The target is a MarR family transcriptional regulator from Bacillales.

Target sequence: MSKNEEYKNGELTMDQHTAMKMSTGYLLSRAGRIIHEKFEKAIEPMGIRARHFGLLINLRSYGFLSQSEAAQKMSIDKSTIVAIVDDLEKWHLVERKRNAKDRRLYDLTLTEEGIKKLHDVINFVEESEWLKALNKEENEQLNKLLSRLLFGPNGLLSNP

Starting minibinder sequence: GLTPAEIRRRIRALQARLRATRRAKRALEARVRREQRRNDRQVDNADQLSPEARSRMRARILDQSVRNQEALFVLTDEIWMIMFLISLLALQ

This is the structural model for those sequences.
């Protein structure tokens, strides 16, 4: 008997539900990469990179973070987070304070200038029309669905 | 349309391409880890550098990180594309 008979008996058949999941994974991967690339180019005139902006967003969301916590949340290595922090501190957007529990460690916080810079970047990007393929309602629906996928019940980040 | 034999040949070819792409991604990840260890040493010794040399070092590290991230994204995107194509062929 040949492999064709096992294939015909449905052992190799994937249902439409599985194919839809693979399509979603592919579309999210590709869209995410292209959107990130466009974001990097769009903010270049503002004098920071997407990685700098990423740290500002994380500090705004969590209040303060150690360098190791920031690196973990951003999925970047130690040397890269140090370089980002050094730049942001030099630009007076972030400050380091010694950790209360371990004085060899530093906590990172936004300065007033850092909060202003974060809002300036957000406003600049919101004025850009980079998702023209979708109307306003469709963009809102997409955001709601992606938020539920990541953060909602049974979401990708809710159940490790 | 495609015959069952043609479908199987395409799936096998895609599976081979998937293995090769995953190997390429693992190789890139290993190279990135070696670069990170070298960068860690440079950062640990940064107090010995002039302000200008420190600025150049930071720029190089960030540029490397961005290029590596983009290369890893491309390989990851290709892996997802191949898995999707296999799933479509398996429906037929």
């Amino acid at each position: 008997m040949s492999k064709n008979e096992e294939y015909k008996n449905g052992e190799l058949t994937m249902d439409q539900h599985t194919a839809m999941k693979m399509s979603t994974g592919y579309l999210l991967s590709r869209a995410g990469r292209i959107i990130h690339e466009k974001f990097e180019k769009a903010i270049e005139p503002m004098g920071i990179r997407a990685r700098h902006f990423g740290l500002l967003i994380n500090l705004r969301s969590y209040g303060f973070l150690s360098q190791s916590e920031a690196a973990q949340k951003m999925s970047i290595d130690k040397s890269t987070i140090v370089a980002i922090v050094d730049d942001l501190e030099k630009w007076h957007l972030v400050e380091r304070k010694r950790n209360a529990k371990d004085r060899r460690l530093y906590d990172l916080t936004l300065t007033e200038e850092g909060i202003k810079k974060l809002h300036d970047v957000i406003n600049f990007v919101e004025e850009s029309e980079w998702l023209k393929a979708l109307n306003k309602e469709e963009n809102e629906q997409l955001n709601k669905l992606l938020s539920r996928l990541l953060f909602g019940p049974n979401g990708l980040l809710s159940n490790p | 349309g495609l015959t069952p034999a043609e479908i199987r040949r395409r799936i096998r070819a895609l599976q081979a391409r998937l293995r090769a792409t995953r190997r390429a991604k693992r190789a890139l990840e290993a190279r990135v880890r070696r670069e990170q260890r070298r960068n860690d040493r440079q950062v640990d010794n940064a107090d010995q550098l002039s302000p200008e040399a420190r600025s150049r070092m930071r720029a190089r590290i960030l540029d490397q990180s961005v290029r590596n991230q983009e290369a890893l994204f491309v390989l990851t995107d290709e892996i997802w594309m191949i898995m999707f194509l296999i799933s479509l062929l398996a429906l037929q």

All structures and outcomes here are computed rather than measured, with each effect judged from a predicted interface.

## Candidate 1: positions 36 and 77

The predicted verdict on mutating binder Gln36 to Met and Asp77 to Asn is reduced binding. In the parent, Gln36 hydrogen-bonds to the target's own Asp77, while binder Asp77 forms salt bridges with target Arg30 and Arg33. Methionine gives up the polar amide and asparagine gives up the charge, so either could be costly. The candidate cannot be placed reliably on the target, and the starting design remains the parent.

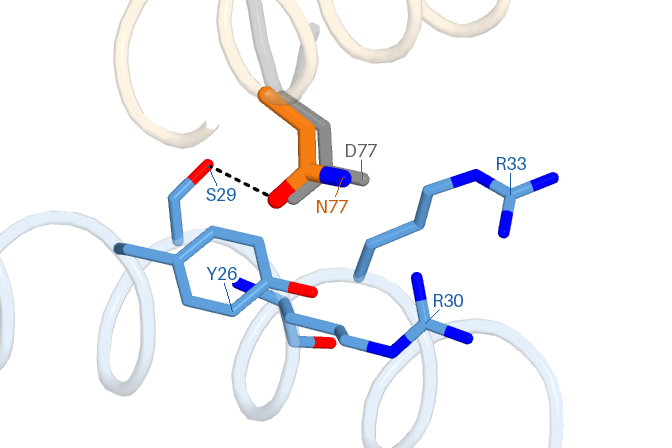
Binder Asp77 to Asn near target Arg30 and Arg33, with the old side chain gray, the new one orange and target residues blue. In every panel, a dashed line is a polar contact in that particular model; the text counts only contacts that most of the models share.

## Candidate 2: positions 81 and 87

Applied to this binder, Met81 to Glu with Ser87 to Leu is predicted to be neutral for binding. Position 81 still rests against target Tyr26, and position 87 against target Ala19 and Met22. Binder Phe73 also picks up a contact with target His36, without apparent net benefit. Neither mutation is kept.

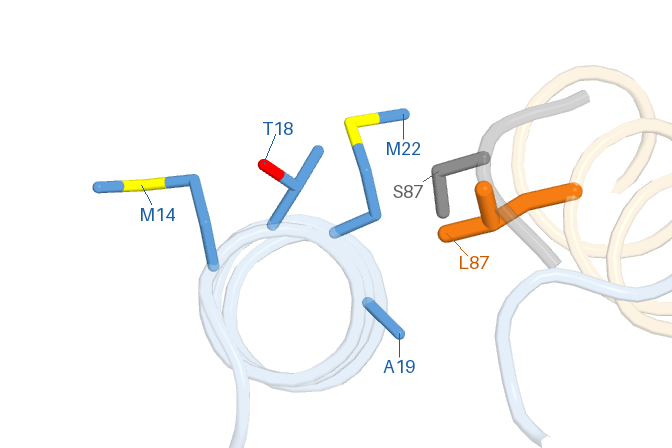
Binder Ser87 to Leu beside target Met14, Ala19 and Met22.

## Candidate 3: positions 84 and 91

The variant with binder Phe84 to Tyr and Leu91 to Tyr is expected to bind about as strongly as the parent. Tyr84 preserves the ring's contacts with target Met22, Ser23 and Tyr26, which suggests there is room for a hydroxyl. Tyr91 retains target Asp15 and Gln16 but loses Ala19. The parent is unchanged.

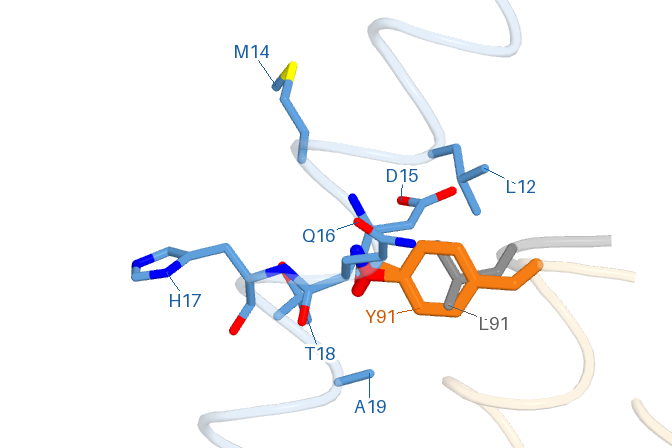
Binder Leu91 to Tyr near target Asp15, Gln16 and Ala19.

## Candidate 4: position 91

For binder Leu91 to Ala, the computed verdict is essentially unchanged binding. Leucine, at the end of the second helix, touches target Asp15, Gln16 and Ala19, whereas alanine reaches only Asp15. Elsewhere, binder Ser65 gains a hydrogen bond to target Thr80 and binder Val74 leaves target Arg33. The leucine's packing probably contributes little, but the mutation is not carried forward.

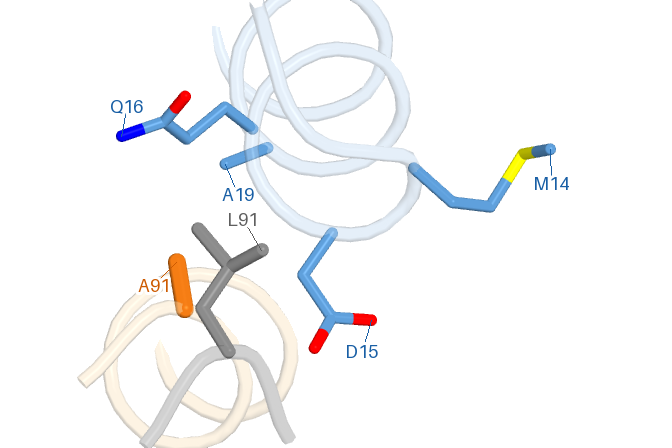
Binder Leu91 to Ala with target Asp15, Gln16 and Ala19.

## Candidate 5: position 80

In this binder, Trp80 to Phe is predicted to be detrimental to binding. The tryptophan, on the second helix, lies across target Met22, Gly25, Tyr26 and Ser29. A glycine leaves a hollow on a helix surface, and the broad indole plausibly fills it better than a phenyl ring. The candidate yields no dependable bound structure to confirm this, and Trp80 stays.

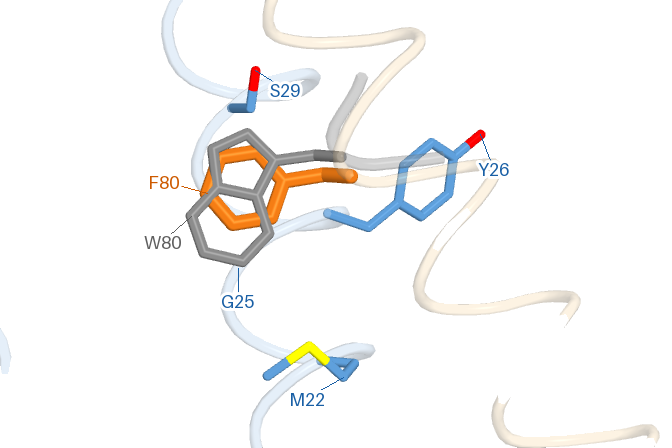
Binder Trp80 to Phe among target Met22, Gly25, Tyr26 and Ser29.

## Candidate 6: position 80 again

The binder's Trp80 to Leu variant is expected to bind less strongly. Its placement is also uncertain, so no new contacts can be assigned. With both a smaller aromatic and an aliphatic replacement falling short, the patch around target Gly25 seems to need tryptophan's size and shape as well as its hydrophobicity. The parent is retained.

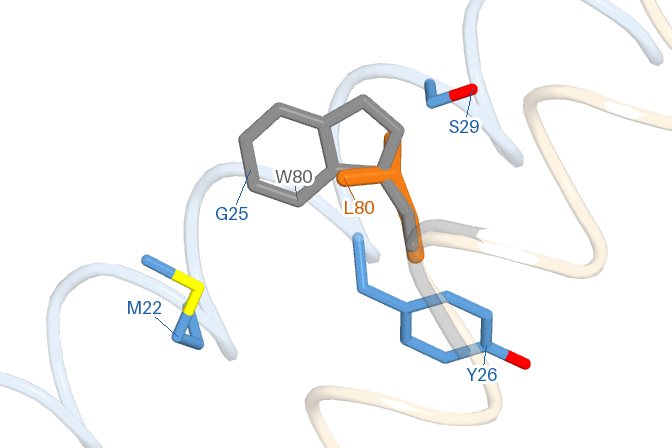
Binder Trp80 to Leu among target Met22, Gly25, Tyr26 and Ser29.

## Candidate 7: positions 70 and 91

The modelled verdict on binder Glu70 to Thr with Leu91 to Ile is reduced binding. Glu70 sits near target Glu37, so removing its charge might have relieved repulsion, yet no trustworthy complex emerges. Since position 91 has tolerated alanine and tyrosine, suspicion leans toward Thr70. Both new residues are beta-branched and less favorable in helices, however, and neither is tested alone. Both are dropped.

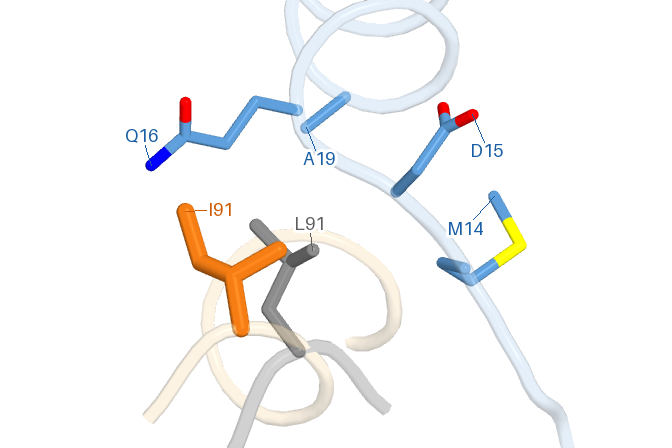
Binder Leu91 to Ile near target Asp15, Gln16 and Ala19.

## Candidate 8: positions 39 and 87

Applied together, binder Asn39 to Arg and Ser87 to Ile are predicted to weaken binding. In the parent, Asn39 on the first helix only grazes target Ser79, and Ser87 sits against target Ala19 and Met22. These contacts do not explain the decline, and the candidate's own are too uncertain to read. The parent stands.

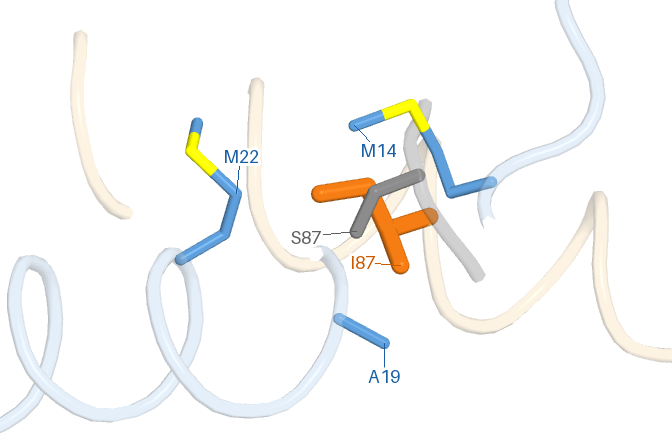
Binder Ser87 to Ile beside target Met14, Ala19 and Met22.

## Candidate 9: position 66

The binder's Val66 to Asp variant is expected to bind more strongly. Valine, on the second helix, has no consistent partner, whereas aspartate forms salt bridges with target Arg49 and Arg51. Pairing with these arginines apparently outweighs the cost of approaching target Glu40. Binder Phe73 also gains contact with target His36. This candidate becomes the parent.

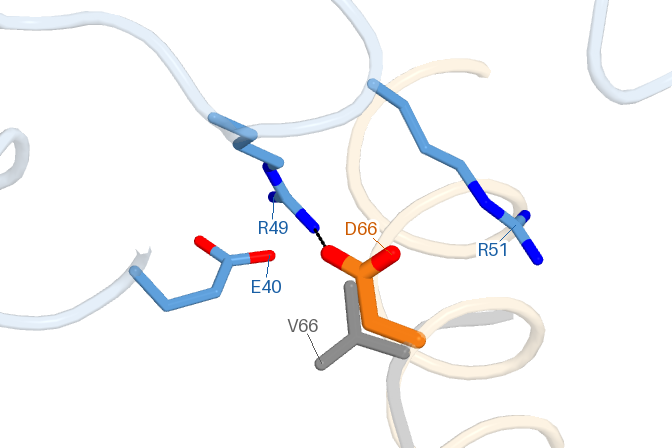
Binder Val66 to Asp with target Glu40, Arg49 and Arg51.

## Candidate 10: positions 77 and 87

The predicted verdict on binder Asp77 to Leu with Ser87 to Met is greatly reduced binding. Leucine can reproduce neither the aspartate's salt bridges to target Arg30 and Arg33 nor its hydrogen bond to the Arg30 backbone. That loss is a likely cause, although Met87 may contribute and the binding geometry is unresolved. Neither mutation is kept.

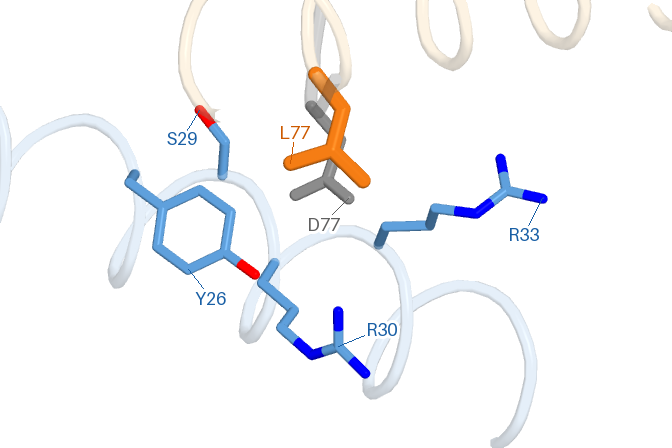
Binder Asp77 to Leu near target Arg30 and Arg33.

## Candidate 11: positions 73 and 81

Applied to this binder, Phe73 to Trp with Met81 to His is predicted to be beneficial for binding. Trp73 keeps the contacts with target Arg33 and His36, extends over Gly32 and hydrogen-bonds to the backbone of Ser29. Its indole offers a wider face and an NH donor that phenylalanine lacks. His81 leans on target Tyr26 as methionine did. The new contacts point toward Trp73, but the gain can only be assigned to the pair, and both enter the parent.

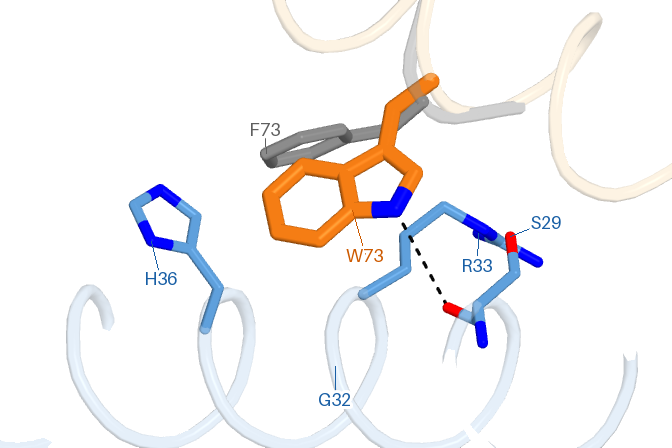
Binder Phe73 to Trp with target Ser29, Gly32, Arg33 and His36.

## Candidate 12: positions 40 and 77

The variant with binder Asp40 to Tyr and Asp77 to Glu is expected to bind about as strongly as the parent. Glu77 keeps the salt bridges to target Arg30 and Arg33 but loses the backbone hydrogen bond, suggesting that charge matters most there. Tyr40 still touches target Lys78 but gives up the bond to the Ser79 backbone, and binder Asp44 loses its salt bridge to that lysine. The parent is retained.

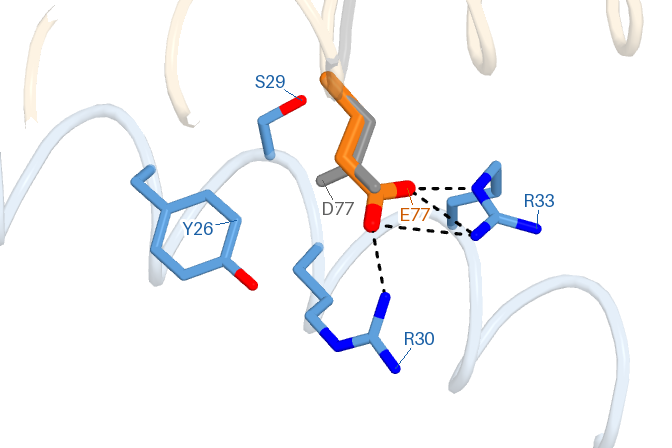
Binder Asp77 to Glu near target Arg30 and Arg33.

## Candidate 13: position 77

For binder Asp77 to Tyr, the computed verdict is sharply reduced binding. The tyrosine settles against target Ser29, and this position's interactions with target Arg30 and Arg33 disappear. This single mutation isolates position 77 and supports the inference that it needs an acid: every candidate with a neutral residue there declines, while the one with glutamate holds level. Asp77 stays.

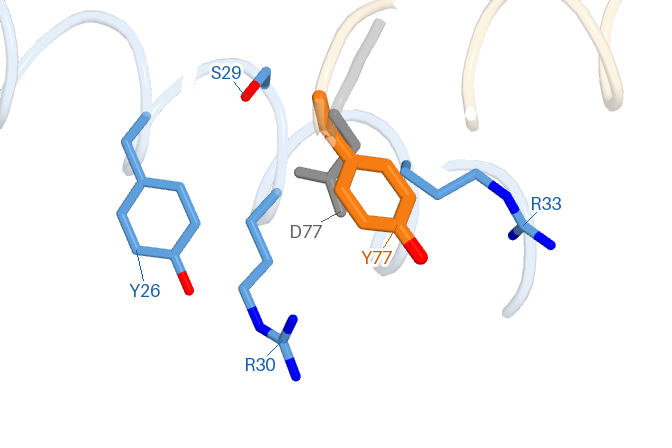
Binder Asp77 to Tyr with target Ser29, Arg30 and Arg33.

## Candidate 14: positions 39 and 43

On the binder's first helix, Asn39 to Gln with Val43 to Ile is predicted to be neutral for binding. The longer glutamine reaches a hydrogen bond with target Ser79, and Ile43 keeps valine's contacts with target Ser79 and Val82. Binder Leu62 meanwhile loses touch with target Ile84. The new bond may be offset by that loss, or may merely replace one to water. Neither mutation is adopted.

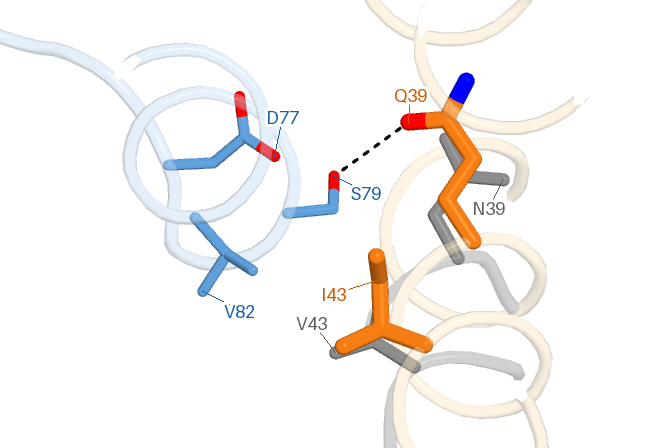
Binder Val43 to Ile and Asn39 to Gln beside target Asp77, Ser79 and Val82.

## Candidate 15: position 90

The binder's Ala90 to Glu variant is expected to bind much like the parent. Alanine, near the end of the second helix, makes no lasting contact, and glutamate only brushes target Asp15. The position is probably too peripheral for the added charge to matter. The parent keeps Ala90.

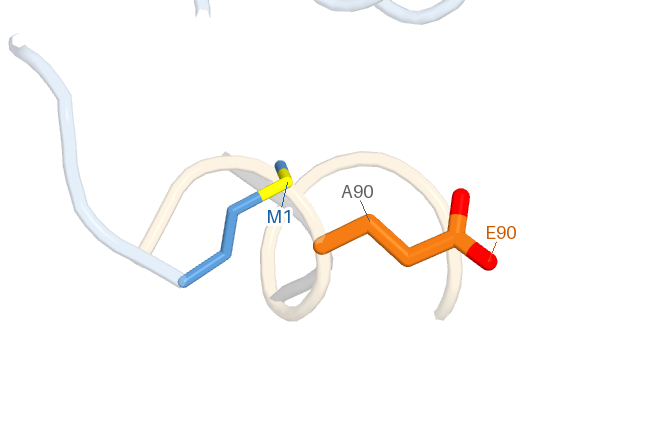
Binder Ala90 to Glu shown with target Met1.

## Candidate 16: positions 36 and 73

The modelled verdict on binder Gln36 to Arg with Trp73 to Arg is reduced binding. Arg36 still touches target Asp77, but loses the hydrogen bond and forms no salt bridge. Arg73 gains a hydrogen bond to target His36 while giving up Gly32 and the Ser29 backbone, and it puts a positive charge beside target Arg33. Either mutation could account for the decline, and both are dropped.

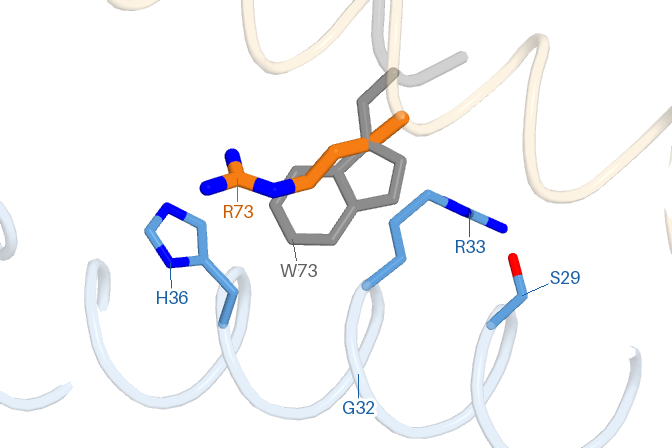
Binder Trp73 to Arg with target Ser29, Gly32, Arg33 and His36.

## Candidate 17: positions 40 and 43

Applied to this binder, Asp40 to Asn with Val43 to Glu is predicted to benefit binding. Asn40 removes a negative charge near target Asp77, keeps the hydrogen bond to the backbone of target Ser79 and adds one to its side chain. Glu43 touches target Val82 but no longer Ser79, and binder Gln36 loses its hydrogen bond to target Asp77. Less repulsion and better hydrogen bonding at position 40 are a plausible explanation, though the mutations are not separated. Both are kept.

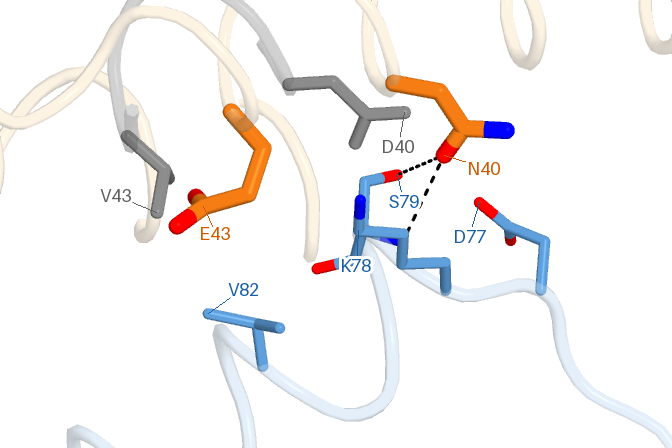
Binder Asp40 to Asn and Val43 to Glu near target Asp77, Lys78, Ser79 and Val82.

## The resulting design

Candidate 17 is the best design overall, with far better predicted binding than the start. It carries Asp40 to Asn, Val43 to Glu, Val66 to Asp, Phe73 to Trp and Met81 to His.

Final sequence: GLTPAEIRRRIRALQARLRATRRAKRALEARVRREQRRNNRQEDNADQLSPEARSRMRARILDQSDRNQEALWVLTDEIWHIMFLISLLALQ

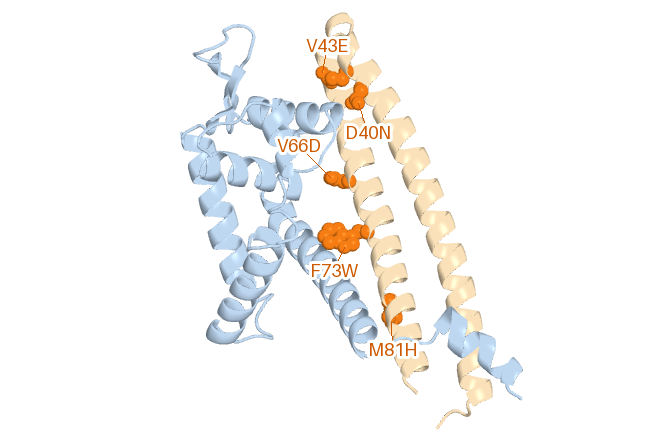
The whole final complex, with the target pale blue, the binder pale orange and side chains that differ from the start as orange spheres.

The predictions favor a binder whose second helix presents acids to the target's arginines and broad aromatic rings over its helical glycines. The firmest evidence comes from single mutations, which support binder Asp66 facing target Arg49 and Arg51, an acid at binder position 77 facing target Arg30 and Arg33, and binder Trp80 over target Gly25. Paired mutations support binder Trp73 over target Gly32, together with binder His81. On the first helix, they support a neutral hydrogen-bonding Asn40 beside target Ser79, together with binder Glu43.

The mutations tried at binder positions 39, 84, 87, 90 and 91 bring no predicted gain. The computed results advise caution with the pairs that replace binder Gln36, Glu70 or Trp73. They argue most clearly against shrinking binder Trp80 or removing the negative charge at binder position 77.